# Side-chain choices for a minibinder against bacterial amidophosphoribosyltransferase

A tryptophan at the end of a β-strand was the most distinctive residue of this site on bacterial amidophosphoribosyltransferase, an enzyme of purine biosynthesis.

Target sequence: MLAEIKGLNEECGIFGVWNHPAAANITYYGLHSLQHRGQEGAGIVSTDGAVLRGHRNLGLLADVFKHGELDGLKGTGAIGHVRYATAAGKV

Starting minibinder, 63 residues: SLAAMAIEYIVRRLAREFGYPDQAEDVIQRVKDQMKKGPVSFALVDDHRRGELELTITPLPPQ

The predicted pose of the binder on its target:
């Protein structure tokens, strides 16, 4: 049942924010609210309309961003994700 | 715009990866329509039980 293995990740989600000066921060908290069970990867990409900035890694959302990496994600738009580790090769 | 193109790309890619490629364009259009009304957040979650993408759009307060 290989197709079922791919589809068995229970908590894969996307959160995005548009036209807000705190886009990356709101995205972070939105991802936190989507993923109440264990999460095995997270990332956020932000944009000011000209430049994309991103940070992603394996691990819990809070651990991925524990060194203040959100401060570097400038812009009024952002999109982020959370995934389980068995799908982590697609982070 | 660059941000609009990024949203389209990401939604199409994720719909394909989640196994619902035919749902991507509806999701994209709903997000784009809400973006015209002001600041918004959106959540897109793979609903395995229903075999579909679940989209939630929430208007954000103005700055």
């Amino acid at each position: 049942m290989l197709a079922e293995i791919k589809g068995l990740n229970e908590e894969c989600g996307i959160f995005g924010v548009w036209n807000h000066p705190a886009a990356a921060n709101i995205t972070y908290y939105g991802l936190h609210s989507l993923q109440h069970r264990g999460q095995e990867g997270a990332g956020i990409v932000s944009t000011d309309g000209a430049v994309l900035r991103g940070h992603r890694n394996l691990g819990l959302l809070a651990d991925v961003f524990k060194h203040g990496e959100l401060d570097g994600l400038k812009g009024t738009g952002a999109i982020g994700h959370v995934r389980y580790a068995t799908a982590a090769g697609k982070v | 715009s660059l941000a609009a193109m990024a949203i389209e790309y990401i939604v199409r890619r994720l719909a394909r990866e989640f196994g619902y490629p035919d749902q991507a364009e509806d999701v994209i259009q709903r997000v784009k329509d809400q973006m015209k009304k002001g600041p918004v957040s959106f959540a897109l979650v793979d609903d395995h039980r229903r075999g579909e993408l679940e989209l939630t759009i929430t208007p954000l307060p103005p700055q």

All structures were modelled, and each gain, loss or retention of binding was computed rather than measured.

In the starting model, the binder's first strand paired with the target through backbone hydrogen bonds to I14, G16 and that tryptophan, W18. Its first helix lay across target W18, I79 and I14, and its second helix also reached W18. Each variant was compared with its parent, the best design up to that point.

## 1. A3W

Binder A3, near the start of the first helix, touched only target W18. With tryptophan there, computed binding went up, and this variant became the parent. The indole kept W18 and also reached target T47, G77, A78 and I79, probably covering surface that a methyl group had left open.

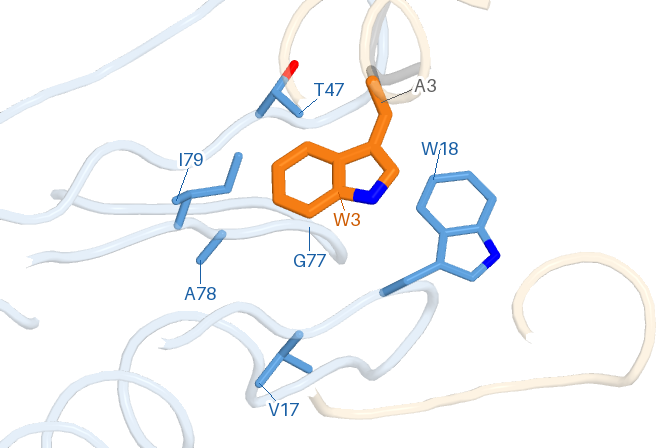
A3W, with the old side chain in gray, the new one in orange, and target V17, W18, T47, G77, A78 and I79 in blue. These views use one predicted model apiece and draw its polar contacts as dashes; the text follows the consensus of the predictions, so the two can differ.

## 2. P39A

Binder P39, in the loop before the first strand, rested against target N19. Alanine left computed binding about level, so proline stayed. The N19 contact survived, suggesting that it did not require the proline ring.

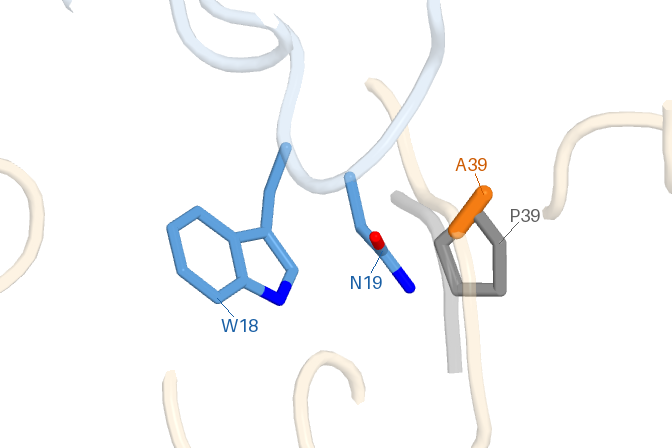
P39A beside target W18 and N19.

## 3. G19K

Binder G19, a loop residue, only grazed target K6. The lysine variant was expected to bind about as well as the parent and was set aside. Its long side chain found no lasting partner on the target.

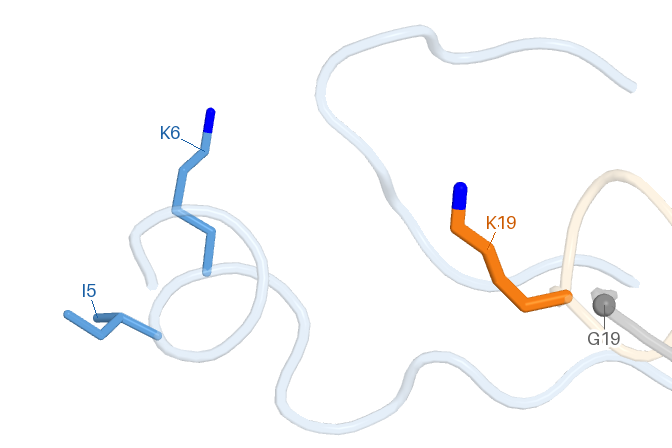
G19K with target I5 and K6.

## 4. R16M

Binder R16, on the first helix, had no persistent contact with the target. Computed binding held steady with methionine, and arginine was retained. Methionine did not engage the target either, which likely explains the indifference.

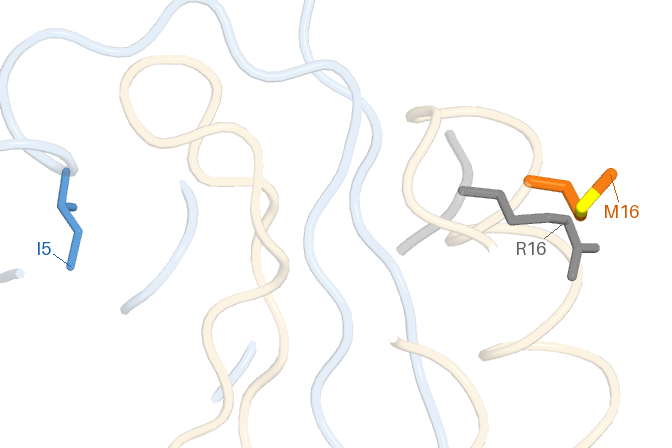
R16M with target I5.

## 5. S41Y

Binder S41 lay in the pairing strand against target F15. Tyrosine sent computed binding down and was not kept. The ring touched target V17 as well as F15, so extra contact did not help. Its bulk may have been awkward beside the paired strands.

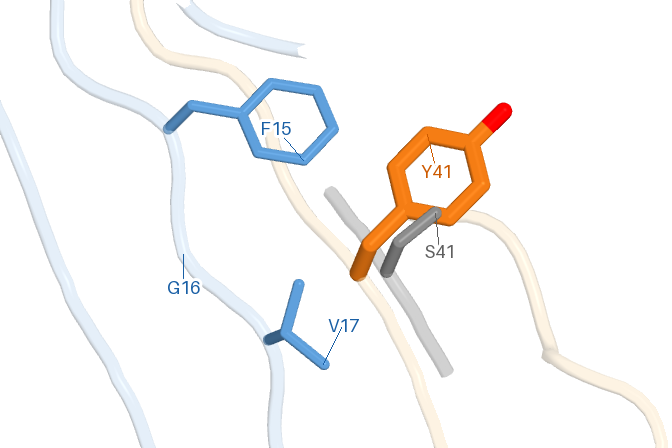
S41Y opposite target F15, G16 and V17.

## 6. S41G

This edit removed the same serine's side chain, which had rested on target F15. Computed binding was essentially unchanged, and serine remained. Glycine merely brushed target F15, G16 and V17. Taken with the tyrosine result, this suggests that small size mattered more here than the serine hydroxyl.

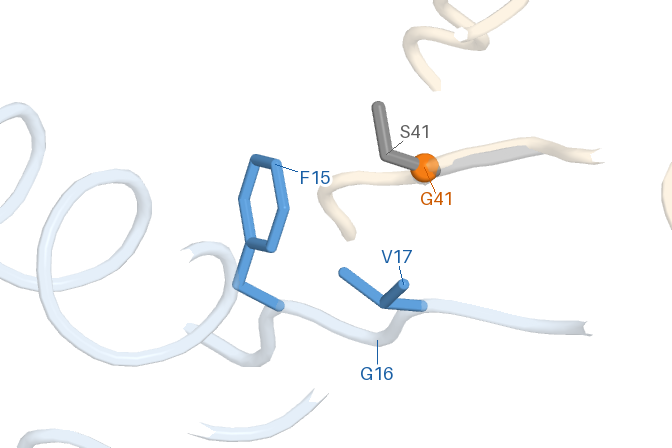
S41G alongside target F15, G16 and V17.

## 7. I10E

Binder I10, midway along the first helix, leaned on target I79. The glutamate variant was expected to be a stronger binder and became the parent. Glutamate still touched I79, presumably through its methylene groups, and binder F42 regained an I79 contact lost with A3W. Binder R13, however, came near the like-charged target R56. These contacts do not clearly explain the gain.

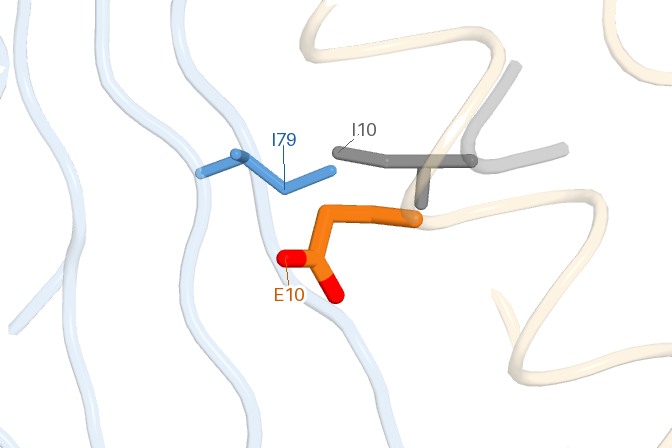
I10E next to target I79.

## 8. L2Y

Binder L2, at the tip of the first helix, contacted target G49, A50, V51 and L52. Tyrosine made no appreciable difference to computed binding, so leucine stayed. The ring kept A50, V51 and L52, suggesting that this mostly loop surface could accept different shapes.

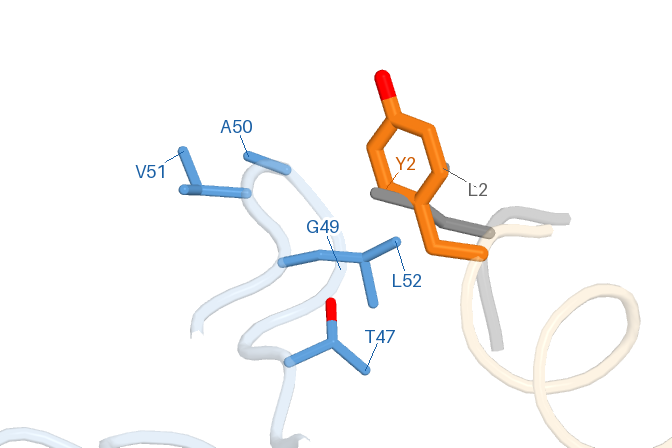
L2Y near target T47, G49, A50, V51 and L52.

## 9. V40F

Binder V40, in the pairing strand, made a backbone hydrogen bond with target W18 and also lay against it. Phenylalanine raised computed binding sharply and was carried forward.

Both interactions with W18 persisted. Elsewhere, binder W3 gained hydrogen bonds to the backbone of target V17 and A78, and binder L2 reached target T47, although binder M35 lost a backbone hydrogen bond to W18 and binder F42 lost target I79. The larger ring probably fitted W18 more snugly and may have helped seat W3.

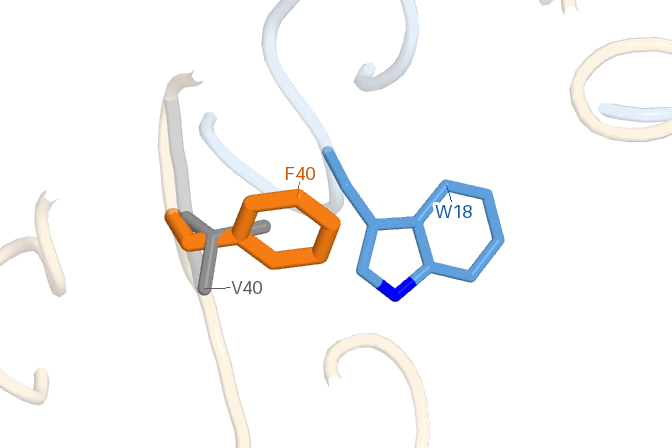
V40F against target W18.

## 10. E17W

Binder E17, late in the first helix, formed a salt bridge with target R83. With tryptophan, computed binding stayed about the same, and the edit was dropped. The salt bridge gave way to contact with target A87, while binder Q63 gained a hydrogen bond to target H20. Losses and gains may have cancelled.

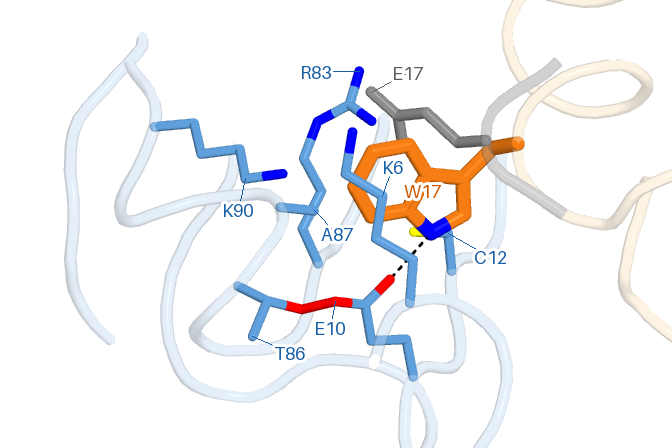
E17W among target residues including C12, R83 and A87.

## 11. A43V

Binder A43, in the pairing strand, touched target F15. The valine variant was expected to be neither stronger nor weaker, and the parent stood. Valine added target L34, but binder V45 lost that same contact, so the edit may simply have moved it between residues.

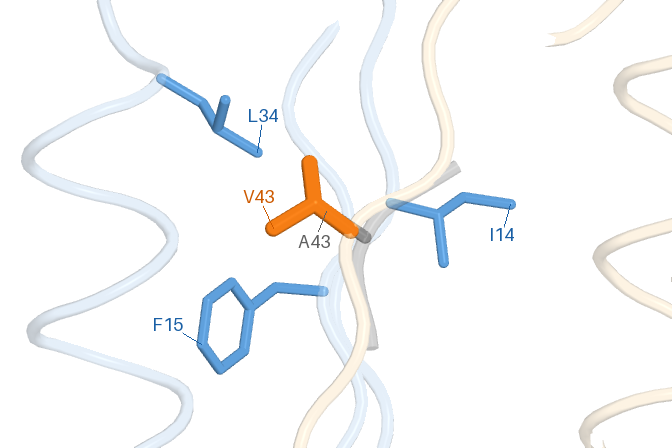
A43V with target I14, F15 and L34.

## 12. M35D

Binder M35 reached from the second helix to target W18. Computed binding fell steeply with aspartate, so methionine was kept. Aspartate still touched W18 and even hydrogen-bonded to it, but binder W3 lost its hydrogen bond to target V17, and binder L2 and W3 both lost target T47. A short, charged group was probably costly to bury in this nonpolar cluster and unsettled its neighbours.

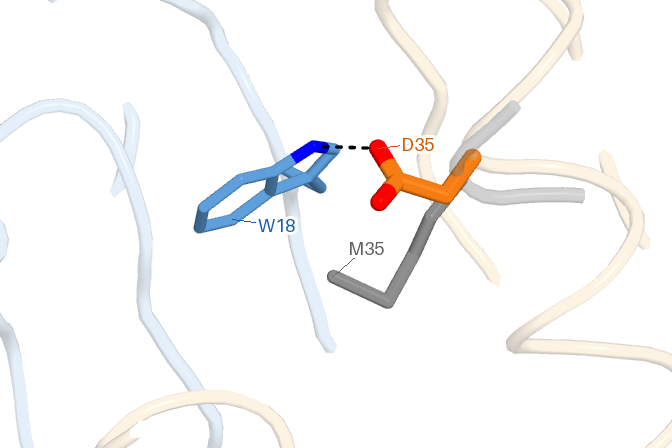
M35D beside target W18.

## 13. F40Y

Binder F40 lay against target W18 and hydrogen-bonded to its backbone. Adding a hydroxyl gave a variant expected to be a weaker binder, and phenylalanine remained. Tyrosine preserved both interactions, though binder L2 lost target T47. The polar tip may have suited this nonpolar spot poorly, but the contacts do not establish that.

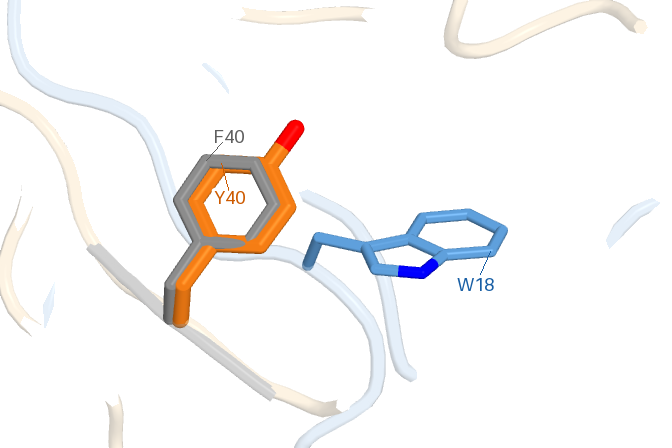
F40Y next to target W18.

## 14. L2P

In this parent, binder L2 touched target T47, G49, A50, V51 and L52. Proline left computed binding much as it was and was not adopted. It gave up T47 and V51 without evident cost, again pointing to a tolerant position. Proline is also generally easier to accommodate at the start of a helix than within it.

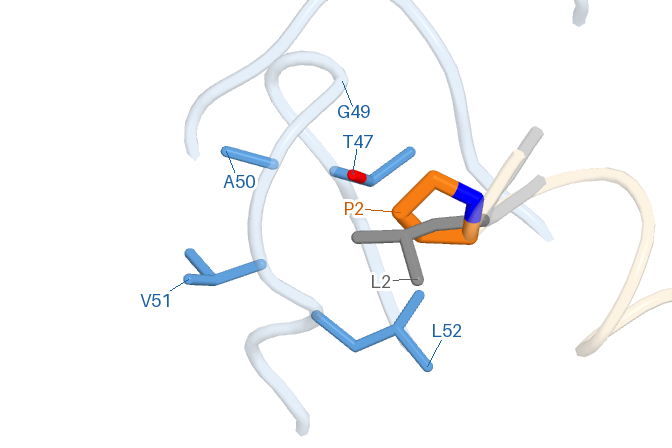
L2P with target T47, G49, A50, V51 and L52.

## 15. I7M

Binder I7, a helical turn beyond W3, rested on target I79. Computed binding went up with methionine, making this variant the parent. Methionine kept I79, while binder W3, E10 and L14 gained contacts with target I79, I14 and G13, respectively. A flexible, unbranched side chain may have let the helix settle closer to the target's strands.

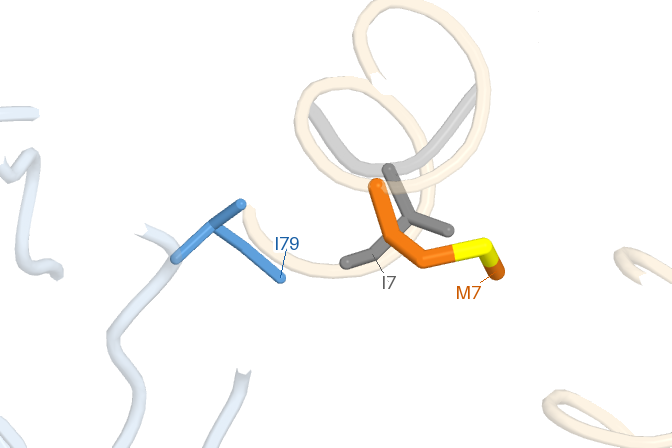
I7M against target I79.

## 16. V45E

Binder V45, toward the end of the pairing strand, contacted target L34. The glutamate variant was expected to match the parent, so valine stayed. Glutamate still touched L34, perhaps with its charged end left in solvent.

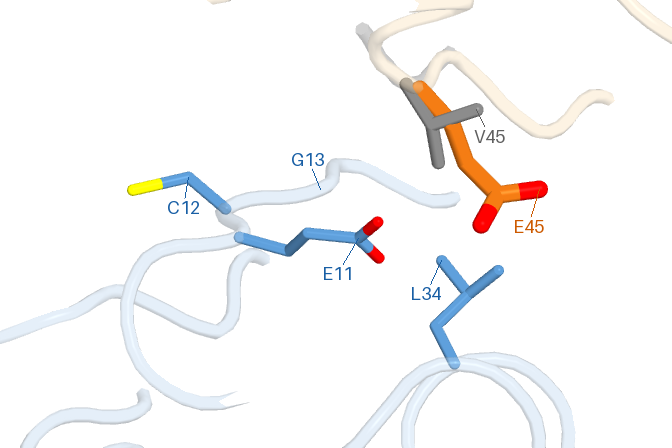
V45E near target E11, C12, G13 and L34.

## 17. L44M

Binder L44, in the same strand, touched target I14 and shared a backbone hydrogen bond with it. Methionine barely moved computed binding and was not retained. Both interactions survived, though binder E10 lost target I14 and binder L14 lost target G13. Either nonpolar side chain appeared adequate.

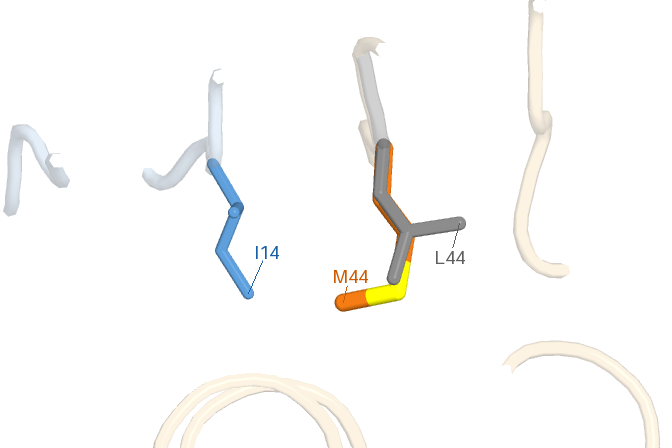
L44M beside target I14.

## 18. W3L

Binder W3 covered target V17, W18, T47, G77, A78 and I79 and hydrogen-bonded to the backbone of V17 and A78. Computed binding went down with leucine, and tryptophan stayed. Leucine kept W18, T47, G77 and A78 but lost V17, I79 and the hydrogen bonds. Like alanine, it lacks the indole's breadth and NH donor, which probably explains why both fared worse.

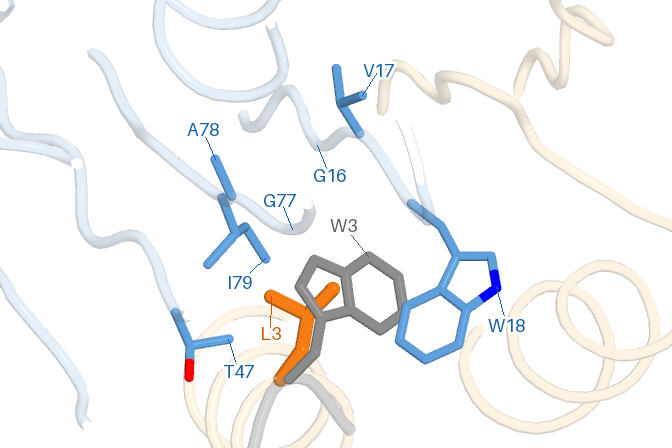
W3L among target V17, W18, T47, G77, A78 and I79.

## The resulting design and what the target wants

The best design carried A3W/I7M/I10E/V40F and was expected to be a much stronger binder than the starting one.

Final sequence: SLWAMAMEYEVRRLAREFGYPDQAEDVIQRVKDQMKKGPFSFALVDDHRRGELELTITPLPPQ

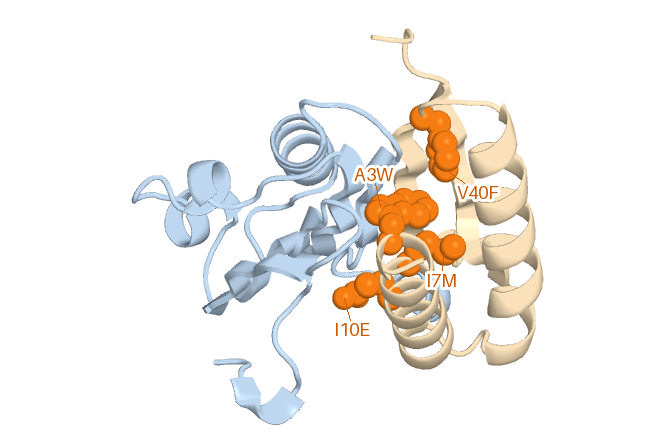
The whole final complex, with the target in pale blue, the binder in pale orange and the side chains changed by A3W/I7M/I10E/V40F as orange spheres.

The predictions favored a binder that surrounded target W18 with large, mostly nonpolar side chains: tryptophan at binder position 3, methionine at 35 and phenylalanine at 40. Alongside this cluster, the backbone of binder positions 40, 42 and 44 paired with target W18, G16 and I14. Over target I79, methionine at binder position 7 and glutamate at 10 were each preferred to isoleucine, the latter for unclear reasons. Binder position 41 suited a small residue, either serine or glycine.

Binder positions 2, 16, 17, 19, 39, 43, 44 and 45 accepted the substitutions tried with little change in computed binding. The predictions argued most strongly against aspartate at binder position 35, and also against alanine or leucine at 3, valine or tyrosine at 40, and tyrosine at 41. An added contact or hydrogen bond did not by itself raise computed binding; the size and polarity of the side chain apparently had to suit its surroundings too.